Q: What is the target?

A: It is a DUF4325 domain-containing protein from Gammaproteobacteria, and the sequence may cover just one domain of it. The binder is a helical minibinder of 91 residues.

Q: The target sequence is: MIKTITIVNDFSQSPYGRNEDDVTPEEYKNTGKAFRETLLAPALRDKSNDKVIVVLTGYNRYGRSFLDEAFGGLIRKDGFTYQELLKRLEYKHDTVKSIVNLISERLVKAAKDLGQLPDEDI

The starting binder is: MNYKKEAKELLAFIQEVHDPSAEQGQSKEAIDFFEDLNKIVRKLLKKPSVSKKEVIKVIIEVATRMYKFAKEQKKNGNKNTVFDIILEVFQ

The predicted pose of the binder on its target:
């Protein structure tokens, strides 16, 4: 089964921040930690989901902290491996490629930090 | 007197200035710049109350950072009416 998560429809119209430290308590629901813990990680833990697709289209002002916590946190905090995510996680934005590139960068960084990928080529 | 409303208005202004559709979309430099502006204002909003002096200090800091960034954007050929206005004000 393919699970699709569209952030602006399924999570928040104003995603922002890493966690509780970046926002007021009312805004925690918009953070990368909240997105990862309530939607993204549970969808990936559900083995009936062969693919989880995150659609970032509809919002253009994602910050590095949100994306790093939401996606890099899968590896650092939820125990997913980079190789599993390559097979089961997709993410896209129809108009702003830098958002997609930043997500890829954060996943690679988290994988390197946890020894799942070598640091820079020799 | 609590100036949280004014801080929220500043945050909304920052988001309006952040125009990822301009030119080649949004660079990583612009992503980081606007996130830093958001952090400055949101740090103020986390306080139980915000004095007039505190909000004015943050407004000045945000304006200063926007001016510096607008100069860099103009050198790189990025066109944005708000940046042009900012540069004109500071001359």
């Amino acid at each position: 089964m393919i699970k699709t998560i569209t952030i602006v429809n399924d999570f928040s119209q104003s995603p922002y921040g890493r966690n509780e430290d970046d926002v007021t308590p009312e805004e925690y629901k918009n953070t990368g930690k909240a997105f990862r813990e309530t939607l993204l990680a549970p969808a990936l833990r559900d083995k009936s989901n062969d693919k989880v697709i995150v659609v970032l289209t509809g919002y253009n002002r994602y910050g590095r902290s949100f994306l790093d916590e939401a996606f890099g946190g899968l590896i650092r905090k939820d125990g997913f491996t980079y190789q599993e995510l390559l097979k089961r996680l997709e993410y896209k934005h129809d108009t702003v490629k830098s958002i997609v590139n930043l997500i890829s960068e954060r996943l690679v960084k988290a994988a390197k930090d946890l020894g799942q990928l070598p640091d820079e080529d020799i | 007197m609590n100036y949280k409303k004014e801080a929220k208005e500043l945050l909304a202004f920052i988001q309006e200035v952040h125009d990822p559709s301009a030119e080649q979309g949004q660079s990583k430099e612009a992503i980081d710049f606007f996130e830093d502006l958001n952090k400055i204002v949101r740090k103020l909003l986390k306080k139980p109350s915000v004095s007039k002096k505190e909000v004015i200090k943050v407004i000045i800091e945000v304006a200063t950072r926007m001016y510096k960034f607008a100069k860099e954007q103009k050198k790189n050929g990025n066109k944005n009416t708000v940046f042009d206005i900012i540069l004109e004000v500071f001359q």

Where is the site?

A: It spans the target's Tyr16, Asp21 to Thr24 and Glu27, the loop-to-helix stretch from Asn60 to Ser65, and a patch around Ser98 and Leu102. The binder meets it mainly with its first two helices. All structures and outcomes here are computed by a structure prediction model, not measured.

Q: What does D32S+K39Y+R42K do to the starting binder?

A: Predicted affinity falls sharply. In the binder's second helix, Asp32 originally forms a salt bridge with target Arg64, Lys39 grazes target Tyr16 and Ser65, and Arg42 lies against Tyr16 while pairing with target Glu27. The variant cannot be placed reliably, so its new contacts are unknown, and no single substitution can be blamed.

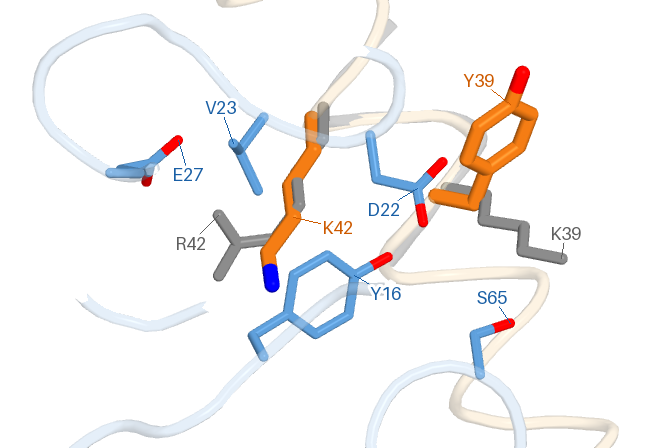
R42K and K39Y near target Tyr16, Glu27 and Ser65, with the variant laid onto the earlier pose, old side chains gray, new ones orange and target residues blue. Throughout, dashed lines are the polar contacts of just the one model drawn; only those that persist from model to model count as bonds in the text.

Q: And R42K alone?

A: It is strongly disfavored by the calculation, with no dependable binding arrangement. Lysine keeps the positive charge, so charge alone seems insufficient. Arginine's broad, flat guanidinium group can rest on an aromatic ring while hydrogen-bonding to a carboxylate, which probably suits target Tyr16 and Glu27 better than lysine's small amine.

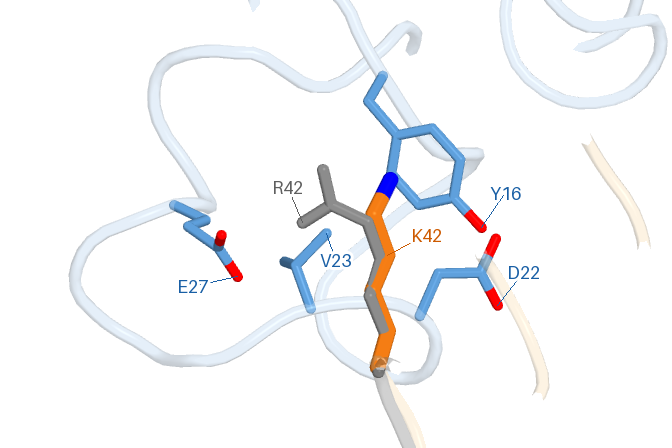
R42K near target Tyr16 and Glu27, with the variant laid onto the earlier pose.

Q: What about E35S?

A: The binder is far less likely to bind, by the model. Its Glu35, in the second helix, touches target Gly63 and Ser65 and hydrogen-bonds to the backbone of Arg64 and Ser65, as well as to the Ser65 side chain. Exposed backbone NH groups at the start of a helix welcome a carboxylate. Serine is presumably too short and lacks the charge to stand in, and the model finds no convincing fit.

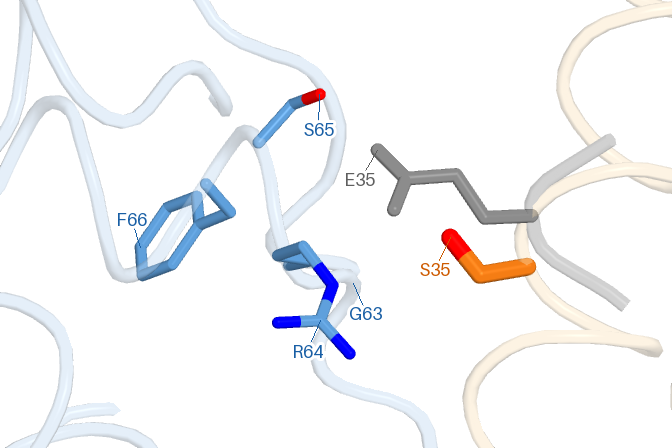
E35S beside target Gly63, Arg64, Ser65 and Phe66.

Q: How does D32E fare?

A: The modelled interaction gets weaker. Binder Glu32 keeps the salt bridge to target Arg64 and also leans against that side chain, so the contacts do not explain the decline. The longer, more flexible glutamate may cost more to hold in place.

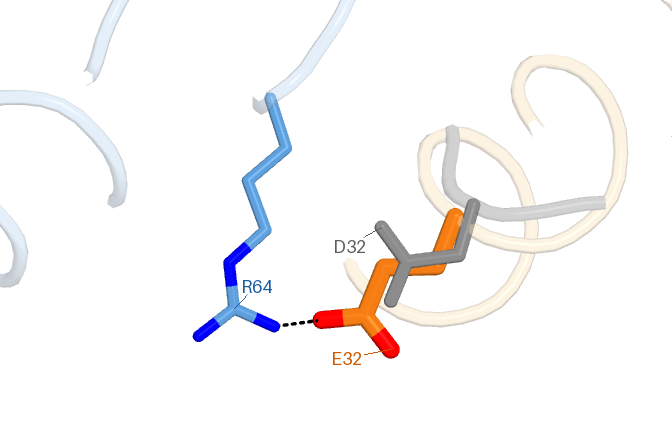
D32E beside target Arg64.

Q: What happens with K28F+I31V+L45I?

A: The combination is predicted to be very harmful. Along the starting binder's second helix, Lys28 pairs with target Glu105, Ile31 nestles against target Gly63 and Leu102, and Leu45 brushes target Thr24. Added bulk at 28, a shorter side chain at 31 or altered branching at 45 could each matter, but the variant's position is too uncertain to tell.

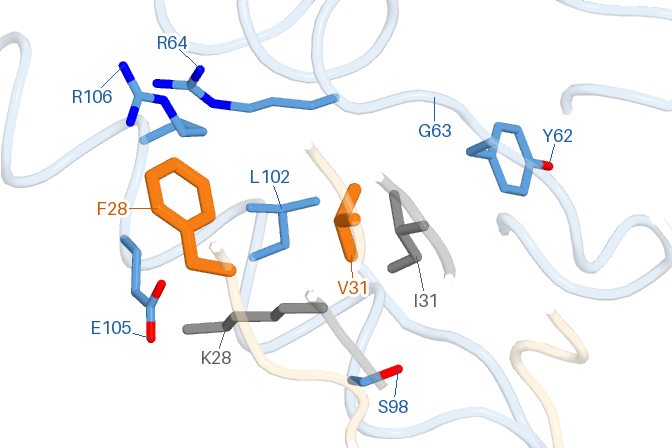
K28F and I31V near target Gly63, Leu102 and Glu105.

Q: And H18D+E35Y+R42Y?

A: Predicted affinity drops steeply, and no trustworthy complex emerges. The binder's first helix gives up His18, which touches target Arg61 and shares a backbone hydrogen bond with it. Tyrosine, meanwhile, supplies neither the carboxylate of binder Glu35 nor the positive charge of binder Arg42. Those losses are plausible causes, though they are not separated here.

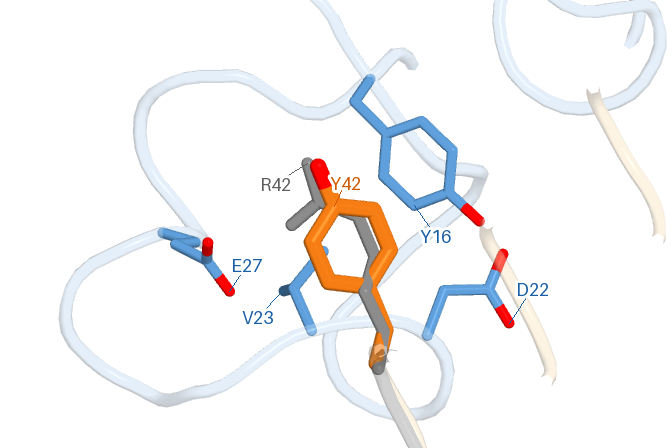
R42Y near target Tyr16 and Glu27, with the variant laid onto the earlier pose.

Q: What does P20V do?

A: The modelled interaction gets stronger, and this variant becomes the running best. Pro20, in the binder's first helix, rests on target Asn60 and Arg61, whereas Val20 makes no lasting target contact. Its neighbors change too: binder Gln15 and His18 lose their backbone hydrogen bonds to Arg61, Gln15 now lies against it, and binder Asp19 gains both close contact and a salt bridge with it. Removing the rigid proline probably lets the helix settle differently around that arginine.

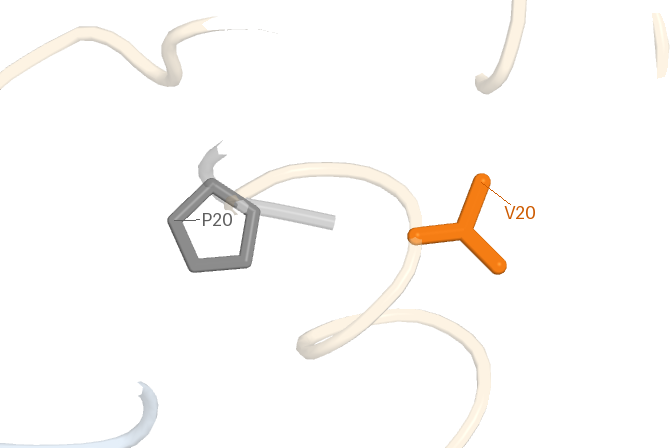
P20V, with the old binder laid onto the new pose and no target residue close enough to be drawn.

Q: With Val20 in place, what does D32E do?

A: The variant is less likely to bind than the running best, by the model. This time binder Glu32 touches target Arg64 but loses the salt bridge. Glutamate is disfavored in both backgrounds, suggesting that aspartate's shorter reach suits this spot.

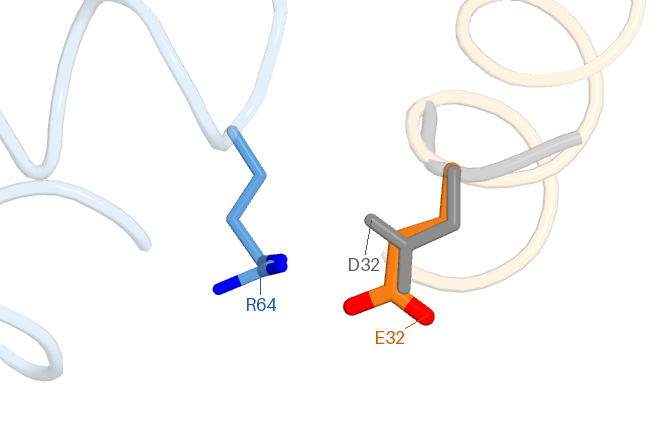
D32E next to target Arg64.

Q: What about A22I+K28R+K46R?

A: Predicted affinity stays about level, so these are not kept. Binder Ala22 touches target Asn60, and isoleucine extends that contact to Arg61 and Val96. Binder Arg28 keeps the pairing with target Glu105 and adds contact with Leu102. Binder Arg46 retains the hydrogen bond to target Asp21's backbone but leaves Val23. Elsewhere, binder Gln26 loses its backbone hydrogen bond to target Ser98, and binder Ile31 loses touch with target Gly63. Gains and losses may cancel.

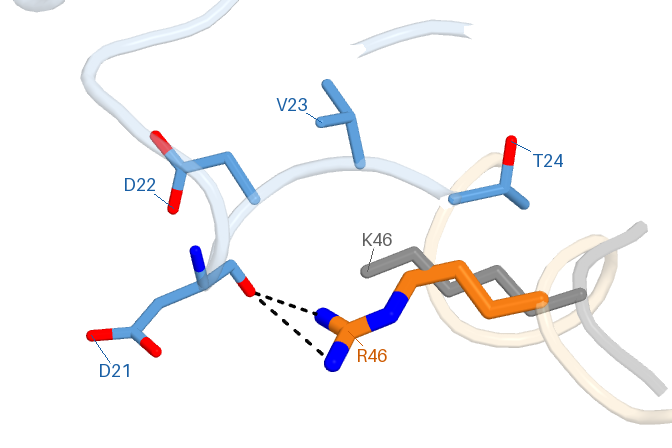
K46R beside target Asp21, Asp22, Val23 and Thr24.

Q: How does D19H+I31A+E35K fare?

A: The calculation disfavors it heavily and cannot settle on how it would sit. The binder loses the Asp19 charge that pairs with target Arg61, and most of the Ile31 side chain that covers target Gly63, Ser98 and Leu102. Lysine at binder position 35 also offers a positive charge to backbone groups suited to a negative one. Any of these could contribute.

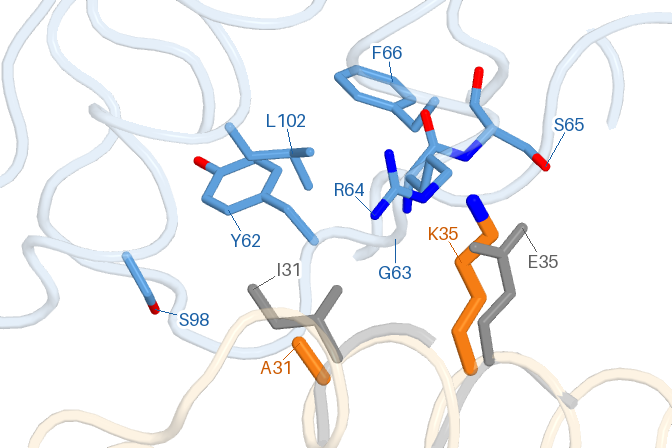
E35K and I31A near target Gly63, Arg64, Ser65 and Leu102, with the variant laid onto the earlier pose.

Q: What comes of Q15D+K28V+F33V?

A: Predicted affinity rises substantially, making this the new running best. Binder Asp15 stays against target Arg61 and adds a salt bridge, joining binder Asp19 around that positive charge. Binder Val28 gives up the salt bridge to target Glu105 and instead sits against Ser98 and Leu102, while binder Ile31 now reaches target Ile99. Binder position 33 has no persistent target contact before or after. Better charge pairing and snugger nonpolar contact are both plausible reasons, but the credit belongs to the set.

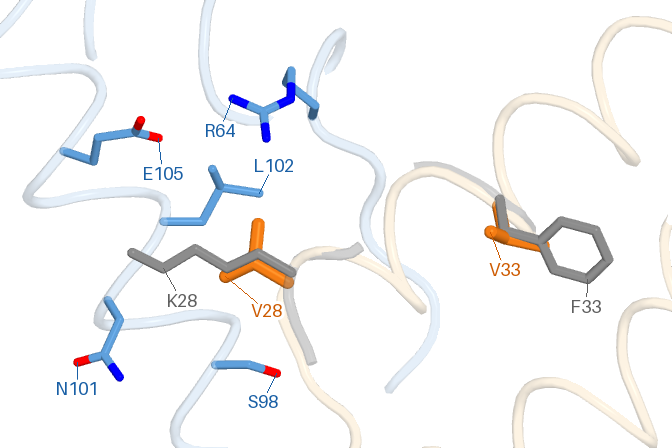
K28V and F33V with target Arg64, Ser98, Asn101, Leu102 and Glu105.

Q: And Q26M+V58A?

A: The pair is predicted to be helpful and is carried into the running best. Met26, in the loop between the binder's first two helices, keeps the backbone hydrogen bond to target Ser98 that glutamine makes. Position 58, in the binder's third helix, stays off the interface. The contacts do not account for the gain.

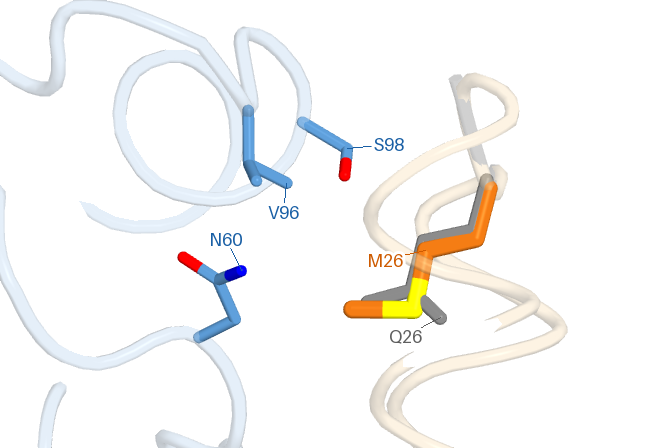
Q26M near target Asn60, Val96 and Ser98.

Q: What does M1Q+K39N do?

A: The modelled interaction is essentially unchanged, and the running best stands. The binder's first residue does not engage the target in either form. Binder Asn39 hydrogen-bonds to target Tyr16, which lysine only skims, and binder Lys46 gains a hydrogen bond to target Asp22's backbone. Exposed hydrogen bonds compete with water, which may be why these add so little.

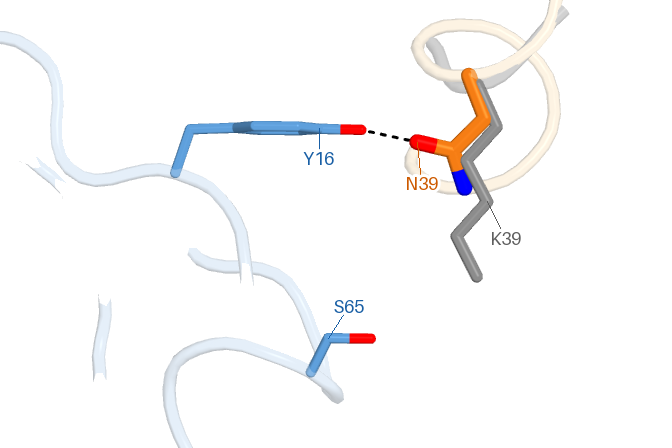
K39N beside target Tyr16 and Ser65.

Q: What about N38T+K39N?

A: It is predicted to be harmless but no better, and is not kept. Binder Thr38 rests on target Tyr16 just as asparagine does, and the same new hydrogen bonds appear from binder Asn39 and Lys46. This side of the tyrosine seems to accept either small polar neighbor.

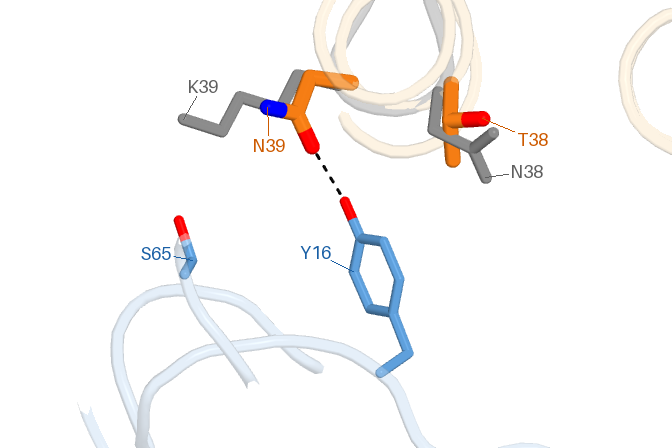
K39N and N38T beside target Tyr16 and Ser65.

Q: How does E9A+V82A fare?

A: Predicted affinity hardly moves, so the running best remains. These positions, in the binder's first and fourth helices, make no sustained contact with the target before or after, which fits the lack of effect.

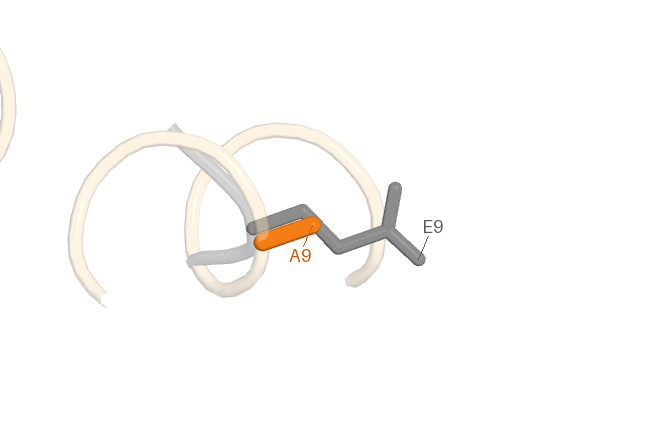
E9A, with no target residue close enough to be drawn.

Q: And I56D?

A: The calculation is indifferent to it, and it is not adopted. Position 56, in the binder's third helix, is off the interface as either residue, though binder Glu35 picks up contact with target Arg64. Trading a nonpolar side chain for a charge could still affect folding, which this outcome does not settle.

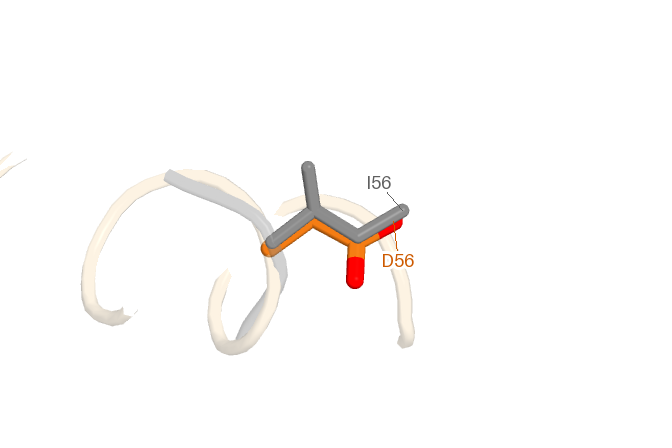
I56D, with no target residue close enough to be drawn.

Q: Which design is best overall?

A: The one carrying Q15D+P20V+Q26M+K28V+F33V+V58A. By the model, it is far more likely to bind than the starting binder, and its interface is predicted with confidence.

Its sequence is: MNYKKEAKELLAFIDEVHDVSAEQGMSVEAIDVFEDLNKIVRKLLKKPSVSKKEVIKAIIEVATRMYKFAKEQKKNGNKNTVFDIILEVFQ

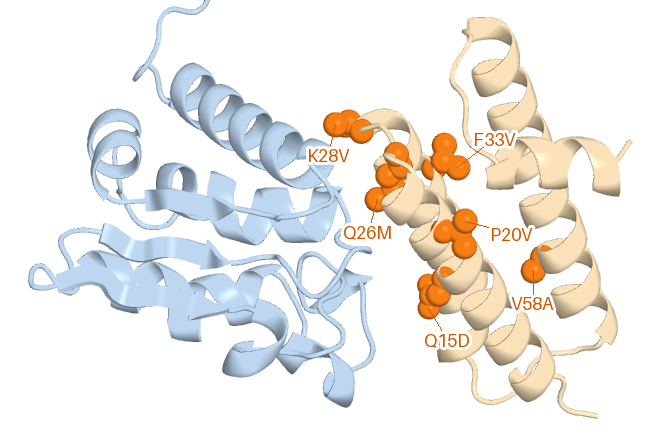
The whole final complex, with the target pale blue, the binder pale orange and side chains that differ from the start as orange spheres.

Q: What does this target want from a binder?

A: The predictions favor a second helix with three particular charged residues: Glu35 for the target's Arg64 and Ser65 backbone, Arg42 for target Tyr16 and Glu27, and Asp32 for target Arg64. They disfavor serine at 35, and even the conservative swaps to lysine at 42 or glutamate at 32.

Around target Arg61, the favored design places binder Asp15, His18 and Asp19, with valine rather than proline at 20. It covers the target's Ser98, Ile99 and Leu102 patch with the nonpolar binder residues Val28 and Ile31, while the backbone of binder Met26 holds Ser98. Variants that shrink Ile31 are disfavored, though always alongside other substitutions. Binder Asn38 against target Tyr16 and binder Lys46 against target Asp21 and Val23 complete the interface and appear more tolerant, and extra hydrogen bonds in that area bring no clear predicted gain.